# Redesigning a Minibinder for an Alphaproteobacterial Acyltransferase

The target is an acyltransferase from Alphaproteobacteria.

Target sequence: MPVLRTRLRTSLVSLRRLYLVKVWGMDIHPDTLISLKVNLDRSYPKGIHIGEGTAISFDAVVLTHDFVRGMHVDTYVGKFCQIGARSIIMPGLKVGDHCVIGAGTVVTKDVPPNSLVVGNPGRILRKNIKTGYWGKVLDKGEPADAE

Starting binder: DEERLERLLEGFDLRGIFRVGLKAARKARRRGLSLPEGADIAWELLSEAAEEAIEEAGDDEEEVEEAARRINEAFKDLENSPEFERRLDRRLEQ

Structure prediction before any mutation:
């Protein structure tokens, strides 16, 4: 029964989120879906900010320590985002609400809301997208033909 | 047997997780890690066992119950497992 398997996964995900919030002090909204194998930077855990309705897929990385500058920085992932598997959010960045970060993307600059970002370094591929819960794409927007 | 499945799923309650995680974290602290760093080792192992068990499970009740049992077993006596010791040693070498 897919309902039972889903309940098992959801329970473990919720329990891990509680651990990250209560033990590490991370700012994670309770209505998020963060895969069990996501790497949230322990160097400055209070700098992790993840908004409502956002899903983060396995092996994604969110950094809060800028090793080059030797600084702890706040990193923000907005509401209703989809953060793709094995992607990296570099330290100190703000990913706006309703964004989709493609699998394997390395985000090196702030991301305006309603953007699809792909690649390494990440580039905005589409703009004015719309998403719902877990970053589900509801409107693909239009190409972001910027250089 | 819904009650049995619910008892298996409740084996992941905060009280049980806290106890096992605390034992692992305290062992790691005696070796030189902070308590949260030690708890992270426990969560790494739980997460890996959970993902493997859930991915291998089919959709029927028996397979889901078996997945839950495997996850509970991975959590049982975690601080004495060879894999915990390897991860602890690796972190202490850094």
């Amino acid at each position: 029964m897919p309902v039972l398997r889903t309940r098992l996964r959801t329970s473990l995900v919720s329990l891990r989120r509680l651990y990250l919030v209560k033990v590490w002090g991370m700012d994670i909204h309770p209505d998020t879906l963060i895969s069990l194998k996501v790497n949230l930077d322990r160097s400055y855990p209070k700098g992790i900010h993840i908004g409502e309705g956002t899903a983060i897929s396995f092996d994604a990385v969110v950094l809060t320590h800028d090793f080059v500058r030797g600084m702890h920085v706040d990193t923000y992932v907005g509401k209703f985002c989809q953060i793709g598997a094995r992607s990296i959010i570099m330290p100190g960045l703000k990913v706006g609400d309703h964004c989709v970060i493609g699998a394997g993307t390395v985000v090196t600059k702030d991301v305006p809301p309603n953007s699809l970002v792909v690649g390494n370094p990440g580039r905005i591929l589409r703009k004015n997208i719309k998403t719902g819960y877990w970053g589900k794409v509801l409107d693909k927007g239009e190409p972001a033909d910027a250089e | 047997d819904e009650e049995r499945l619910e008892r298996l799923l409740e084996g992941f309650d905060l009280r049980g997780i806290f106890r096992v995680g605390l034992k692992a974290a305290r062992k790691a602290r005696r070796r030189g890690l902070s308590l949260p760093e030690g708890a992270d080792i426990a969560w790494e192992l739980l997460s890996e066992a959970a993902e493997e068990a859930i991915e291998e499970a089919g959709d029927d009740e028996e397979e889901v119950e078996e997945a839950a049992r495997r996850i509970n077993e991975a959590f049982k006596d975690l601080e004495n497992s060879p894999e915990f010791e390897r991860r602890l040693d690796r972190r202490l070498e850094q």

Every structure and every ranking below is computed; no laboratory measurement of affinity supports them, so read them as predictions.

## 1. Gly11Phe and Leu78Ile

The first mutant changes two binder residues. Gly11, in helix 1, has no lasting contact with the target, and neither does Leu78, in a loop near the binder's C-terminal end.

The pair is predicted to be advantageous, and the mutant becomes the new reference. Phe11 now packs against target Leu4, Arg7 and Leu8, while Ile78 still touches nothing on the target. Elsewhere, binder Arg4 gains a salt bridge with target Asp31 and packs on Pro30, though it also sits near the like charge of target Arg17. A large aromatic side chain offers far more surface to the target's leucines than glycine can, which may explain the gain, but the two edits are not separated.

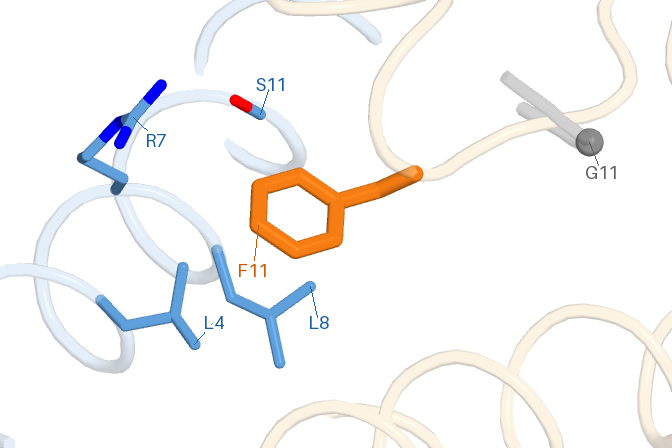
Close-up of Gly11Phe, with the old side chain in gray, the new one in orange and target residues Leu4, Arg7, Leu8 and Ser11 in blue. Each close-up shows one of several predicted models, with close polar atoms joined by dashes; the text counts only contacts that most of the models share.

## 2. Phe11Trp and Phe12Ser

Both edits fall at the end of binder helix 1 and the loop after it. Phe11 packs on target Leu4, Arg7 and Leu8; its neighbor Phe12 lies against target Leu8, Ser11, Leu12 and Leu15.

This mutant ranks level with the reference, which stays in place. Trp11 makes no lasting target contact, and Ser12 only grazes Leu15. Binder Arg4 also loses its contacts with Pro30 and Asp31. Some compensation appears as binder Leu9, Ile17 and Ser47 pick up packing on target Leu8, Leu15 and Leu36, which may be why the total barely moves.

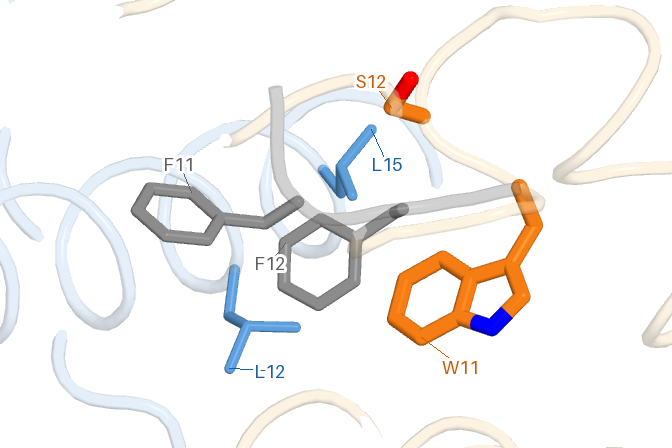
Close-up of Phe11Trp and Phe12Ser, with target residues Leu12 and Leu15.

## 3. Ile54Val and Ala57Leu

Ile54, in binder helix 3, packs on target Leu8 and Arg9. Ala57, in the loop that follows, brushes target Arg5. One edit trims a side chain and the other enlarges one.

Together they are predicted to be severely damaging, and the reference is kept. The model does not settle on a reliable arrangement for this mutant, so there are no new contacts to interpret, and the pair alone cannot show which edit is responsible.

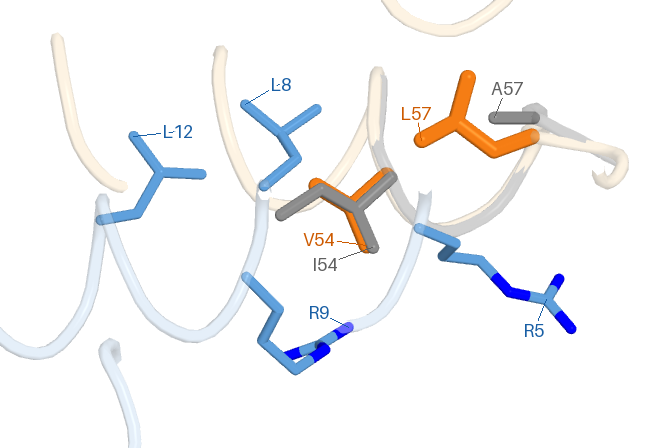
Close-up of Ile54Val and Ala57Leu, with target residues Arg5, Leu8, Arg9 and Leu12.

## 4. Trp43Phe

Trp43, in the middle of binder helix 3, packs on target Leu15, Arg16 and Tyr19. The edit replaces one aromatic ring system with a smaller one.

The change is predicted to be tolerated: the mutant ranks about equal to the reference, which remains unchanged. Phe43 packs on the same three target residues. An aromatic, nonpolar side chain probably meets most of what this spot asks for, even without tryptophan's extra size.

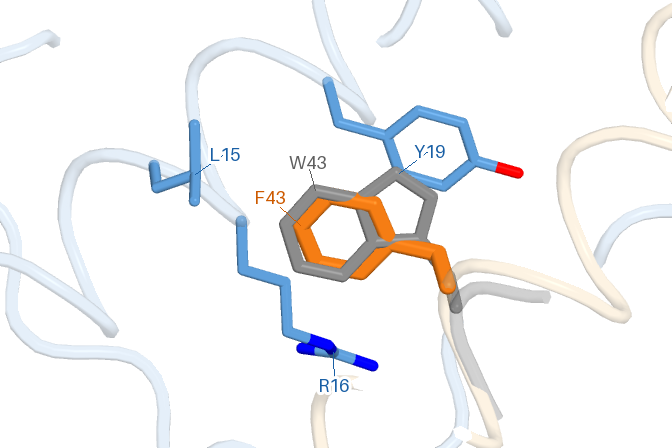
Close-up of Trp43Phe, with target residues Leu15, Arg16 and Tyr19.

## 5. Leu35Phe and Ser47Gln

Both residues belong to binder helix 3. Leu35 has no lasting target contact, and Ser47 lightly touches target Arg16 and Leu36.

The modelled interaction gets stronger, and this mutant takes over as the reference. Phe35 still makes no target contact. Gln47 packs on target Leu36 and its side chain hydrogen-bonds to that residue's backbone. Glutamine is longer than serine and still polar, so it can plausibly do both jobs, although the share owed to Phe35 is unknown. The gain comes despite the loss of binder Ala39's packing on Tyr19 and of a hydrogen bond from binder Asp40 to Trp24.

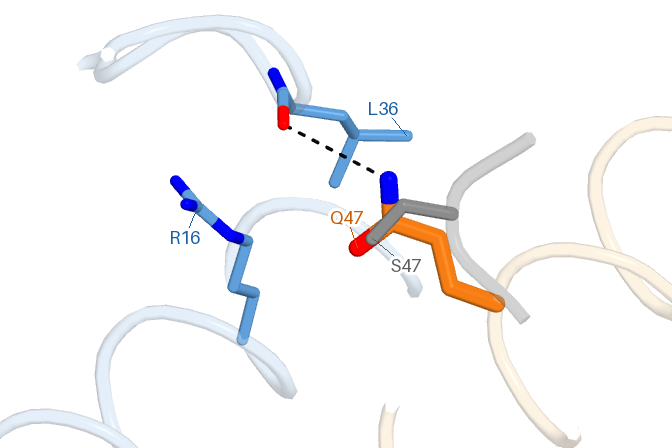
Close-up of Ser47Gln, with target residues Arg16 and Leu36.

## 6. Arg4Ser and Glu51Lys

Arg4, in binder helix 1, forms a salt bridge with target Asp31 and packs on Pro30, with target Arg17 close by. Glu51, in helix 3, packs on target Leu36.

The double mutant ranks far lower, so neither edit is carried forward. Ser4 and Lys51 both lack lasting target contacts, and binder Phe11 also loses its packing on Leu4. Serine has no charge with which to replace the salt bridge to Asp31, a likely part of the cost, but the trial does not divide the blame.

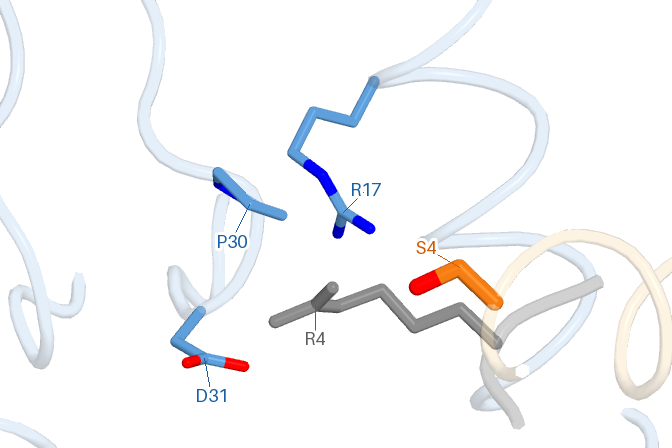
Close-up of Arg4Ser, with target residues Arg17, Pro30 and Asp31.

## 7. Glu51Gln and Asp59Gln

Glu51 again packs on target Leu36. Asp59, in the loop after binder helix 3, packs on target Met1 and Pro2 and forms a salt bridge with Arg5. Both edits swap an acid for a neutral amide.

The combination is computed to be strongly unfavorable, and the reference stands. Gln51 keeps its packing on Leu36, whereas Gln59 is left with only a faint touch on Arg5. Without a negative charge, glutamine cannot form that salt bridge, which probably contributes to the drop. The loss of charge at 51 may matter too.

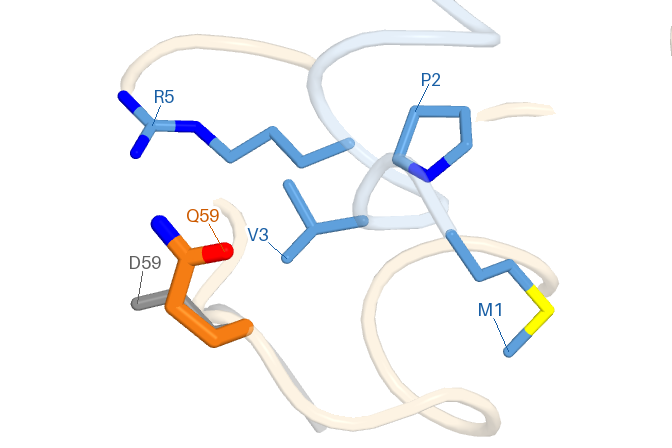
Close-up of Asp59Gln, with target residues Met1, Pro2, Val3 and Arg5.

## 8. Asp40Thr and Glu51Trp

Asp40, in binder helix 3, is well connected: it hydrogen-bonds to target Tyr19 through both backbone and side chain, packs on Trp24 and Arg42, and forms a salt bridge with Arg42. Glu51 packs on Leu36.

The modelled interaction gets much weaker, and the reference does not change. No trustworthy arrangement emerges for the mutant, so its contacts cannot be read. Threonine cannot supply the charge that pairs with Arg42, which is one plausible factor beside the bulky tryptophan at 51.

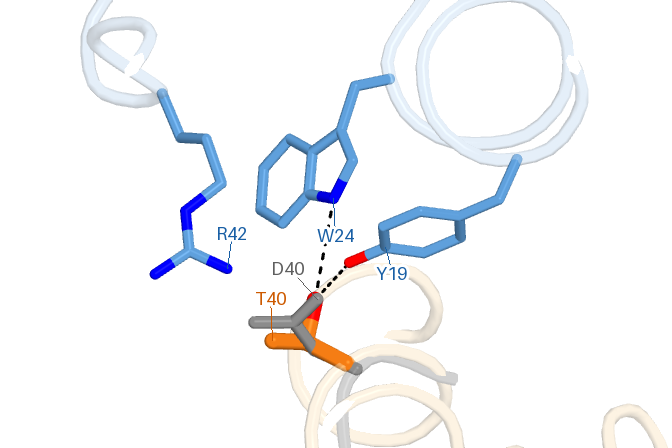
Close-up of Asp40Thr, with target residues Tyr19, Trp24 and Arg42.

## 9. Ile54Val

This mutant takes the position 54 edit from the third trial by itself. Ile54 packs on target Leu8 and Arg9, and valine is shorter by one carbon.

Even alone, the edit is predicted to be highly damaging, and Ile54 stays. Val54 still packs on Leu8 but no longer on Arg9. Binder Gln47 gains a hydrogen bond to target Arg16, without rescuing the ranking. The smaller side chain likely leaves this contact underfilled. Ala57Leu therefore isn't needed to explain the earlier failure, though its own effect remains open.

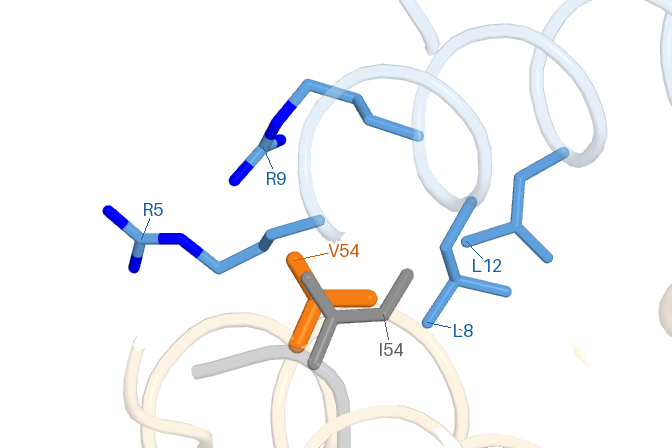
Close-up of Ile54Val, with target residues Arg5, Leu8, Arg9 and Leu12.

## 10. Ile54Thr

The same residue is edited again, this time to threonine, which is close to valine in size but carries a hydroxyl group. The starting point is the same packing on target Leu8 and Arg9.

The mutant ranks far below the reference, which is retained. Thr54 packs on target Arg5 and Leu8, but not on Arg9. Binder Asp59 also loses its packing on Met1, and binder Ile71 its packing on Leu8. As with valine, reduced nonpolar bulk is the simplest explanation.

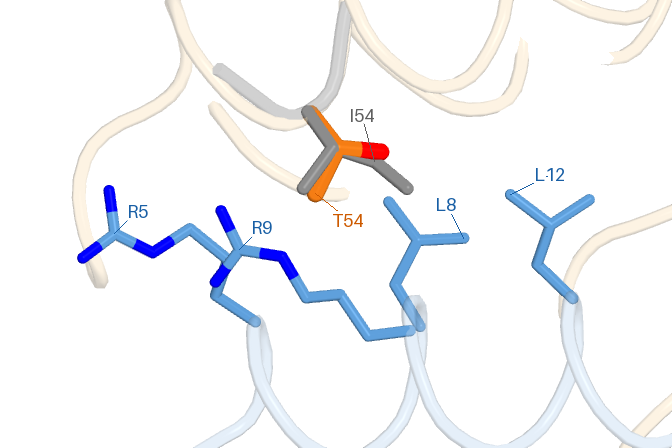
Close-up of Ile54Thr, with target residues Arg5, Leu8, Arg9 and Leu12.

## 11. Ala39Glu

Ala39, in binder helix 3, just touches target Tyr19 and Val23. The edit puts a long, charged side chain in place of a tiny one.

It is predicted to be very damaging, and Ala39 is kept. Yet Glu39 gains contacts: it hydrogen-bonds to and packs on both Tyr19 and Trp24. The binder shifts on the target, however, and Arg4 loses its salt bridge with Asp31 and its packing on Pro30. Fitting the larger side chain may cost more than its new contacts return.

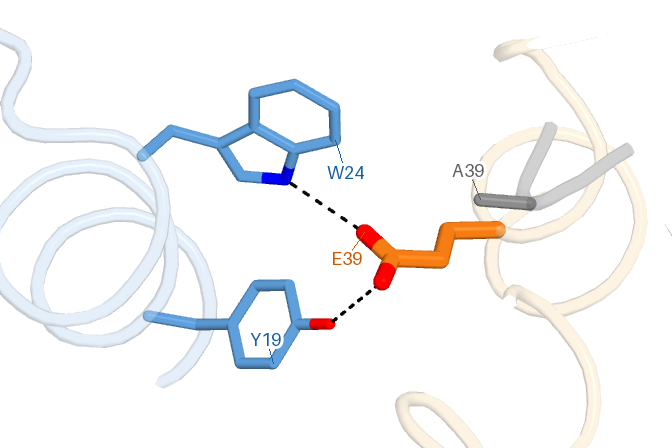
Close-up of Ala39Glu, with the old binder laid onto the new pose and target residues Tyr19 and Trp24.

## 12. Glu10Met and Phe11Glu

These neighbors lie in binder helix 1. Glu10 forms a salt bridge with target Arg7, and Phe11 packs on Leu4, Arg7 and Leu8.

The modelled interaction weakens greatly, and both original residues remain. Neither Met10 nor Glu11 holds a lasting target contact, and Arg4 again loses its contacts with Pro30 and Asp31. The mutant gives up a charge pair at 10 and a nonpolar surface at 11; either could contribute, and the trial cannot rank them.

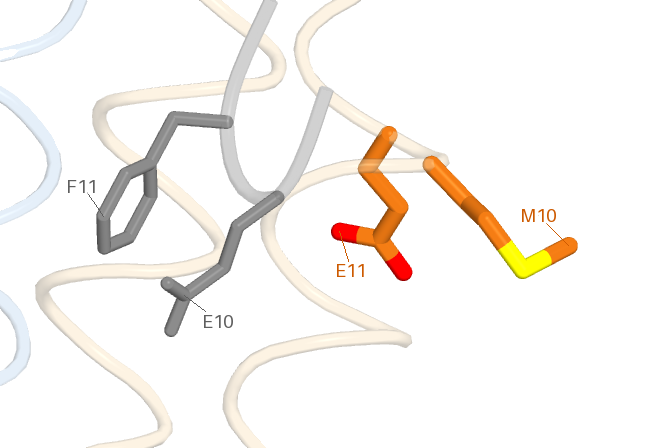
Close-up of Glu10Met and Phe11Glu, with the old binder laid onto the new pose and no target residue near enough to appear.

## 13. Phe12His

Phe12, in the loop after binder helix 1, packs on target Ser11, Leu12 and Leu15. Histidine is also aromatic, but smaller and more polar.

On its own, this edit is computed to be very unfavorable, and Phe12 stays in the reference. His12 makes no lasting target contact, and binder Phe11 and Glu51 lose their packing on Leu4 and Leu36. The lost packing may matter, but it is not a full explanation: Ser12 also gave up most of it, alongside Trp11, at little predicted cost.

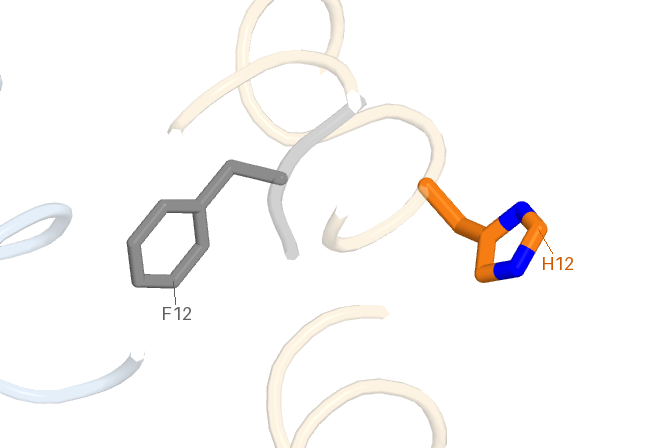
Close-up of Phe12His, with the old binder laid onto the new pose and no target residue near enough to appear.

## 14. Arg4Phe

Here Arg4 is changed alone. It bridges to target Asp31 and packs on Pro30, near the like-charged Arg17.

The mutant falls far down the ranking, and arginine is retained. Phe4 packs on target Leu4 instead, while binder Phe11 loses its own packing on that leucine. Phenylalanine cannot replace the charge pairing with Asp31, and its new nonpolar contact apparently does not make up for it.

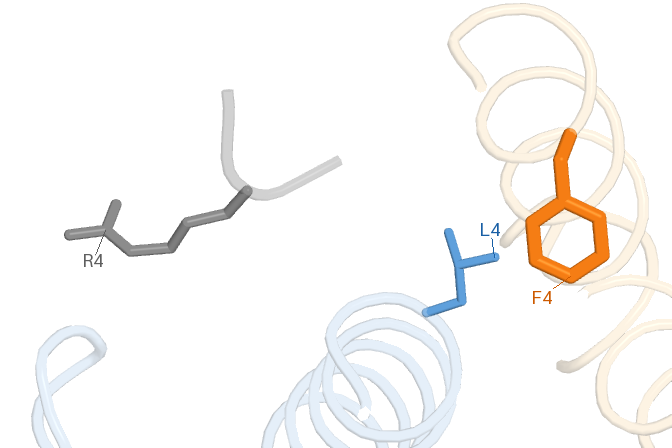
Close-up of Arg4Phe, with the old binder laid onto the new pose and target residue Leu4.

## 15. Arg4Ile and Phe11Met

Two helix 1 residues change together: Arg4, with its salt bridge to target Asp31, and Phe11, with its packing on Leu4, Arg7 and Leu8.

The pair is predicted to be severely damaging, and the reference holds. Ile4 only skims Leu4, and Met11 has no lasting target contact. Binder Leu8 and Glu10 lose contacts as well, including the salt bridge from Glu10 to Arg7. Isoleucine, like phenylalanine, cannot pair with Asp31, but the part played by Met11 is unresolved.

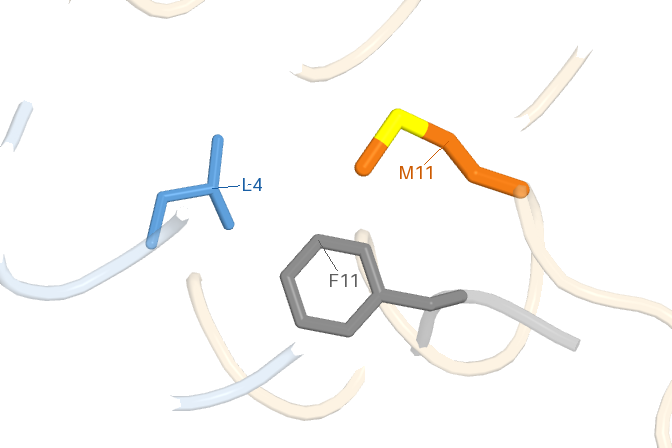
Close-up of Phe11Met, with the old binder laid onto the new pose and target residue Leu4.

## 16. Asp1Met

Asp1 is the binder's first residue, in a loop without lasting target contact. The edit exchanges its negative charge for a nonpolar side chain.

The mutant ranks higher and becomes the reference. Met1 of the binder does not touch the target either, so the contacts offer no explanation for the improvement.

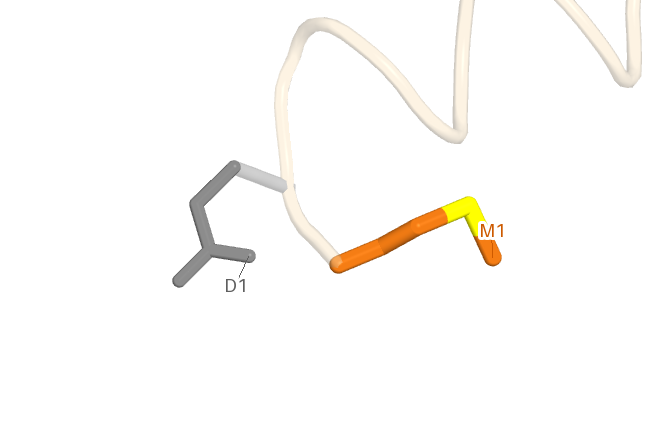
Close-up of Asp1Met, with the old binder laid onto the new pose and no target residue near enough to appear.

## 17. Ala57Ser and Lys76Arg

Ala57 brushes target Arg5 from the loop after binder helix 3. Lys76, in a later loop, has no lasting target contact.

The result is neutral: the mutant matches the reference but does not replace it. Ser57 packs on Arg5 and hydrogen-bonds to it through its backbone, while Arg76 remains without contact. Binder Asp59 exchanges its salt bridge with Arg5 for hydrogen bonds to the backbone of Leu4 and Arg5, and Phe11 loses Leu4. These gains and losses may roughly cancel.

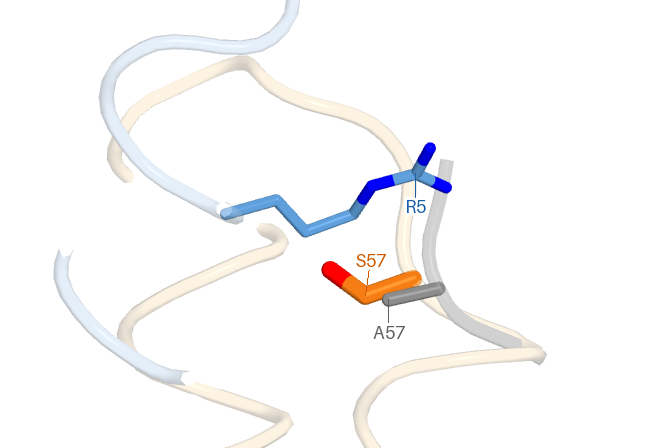
Close-up of Ala57Ser, with target residue Arg5.

## The final design

The best design is the Asp1Met mutant, which also carries Gly11Phe, Leu78Ile, Leu35Phe and Ser47Gln. It is predicted to be far better than the starting binder.

Final binder: MEERLERLLEFFDLRGIFRVGLKAARKARRRGLSFPEGADIAWELLQEAAEEAIEEAGDDEEEVEEAARRINEAFKDIENSPEFERRLDRRLEQ

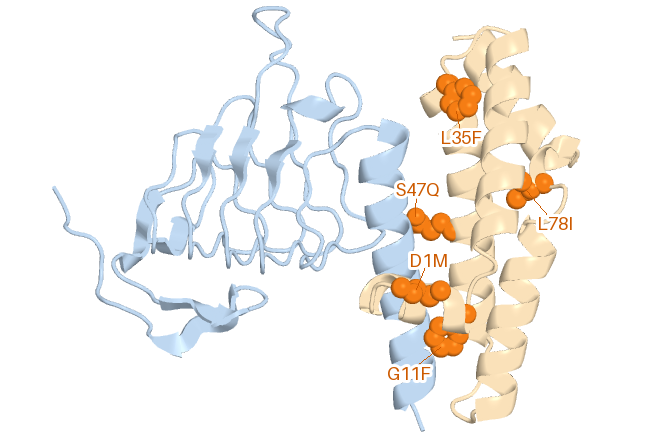
The whole final complex, with the target in pale blue, the binder in pale orange and the side chains that differ from the start as orange spheres.

## What this target wants from a binder

The predictions favor nonpolar bulk against the target's leucine-rich helical surface. Position 54 gives the clearest lesson: keep isoleucine, since valine and threonine each fail alone. Position 43 needs an aromatic side chain, and phenylalanine serves about as well as tryptophan. Phenylalanine is the safe choice at 11 and 12, but not a strict rule, because Trp11 with Ser12 holds level while His12 alone does not.

Charge should match the target's. Arginine at 4 suits Asp31, and every replacement tried there ranks far lower, though only phenylalanine was tested alone. Acids at 10, 40 and 59 face target arginines and are best kept, with the caution that each was changed only alongside another residue. The same caution covers Glu51, which lies near Leu36 and Lys37.

At 47, a longer polar side chain such as glutamine looks useful beside Leu36. At 39, stay small: glutamate finds new partners but shifts the binder. Above all, avoid judging an edit by its new contacts alone, since Glu39 gains several and ranks far lower, while Met1 gains none and ranks higher.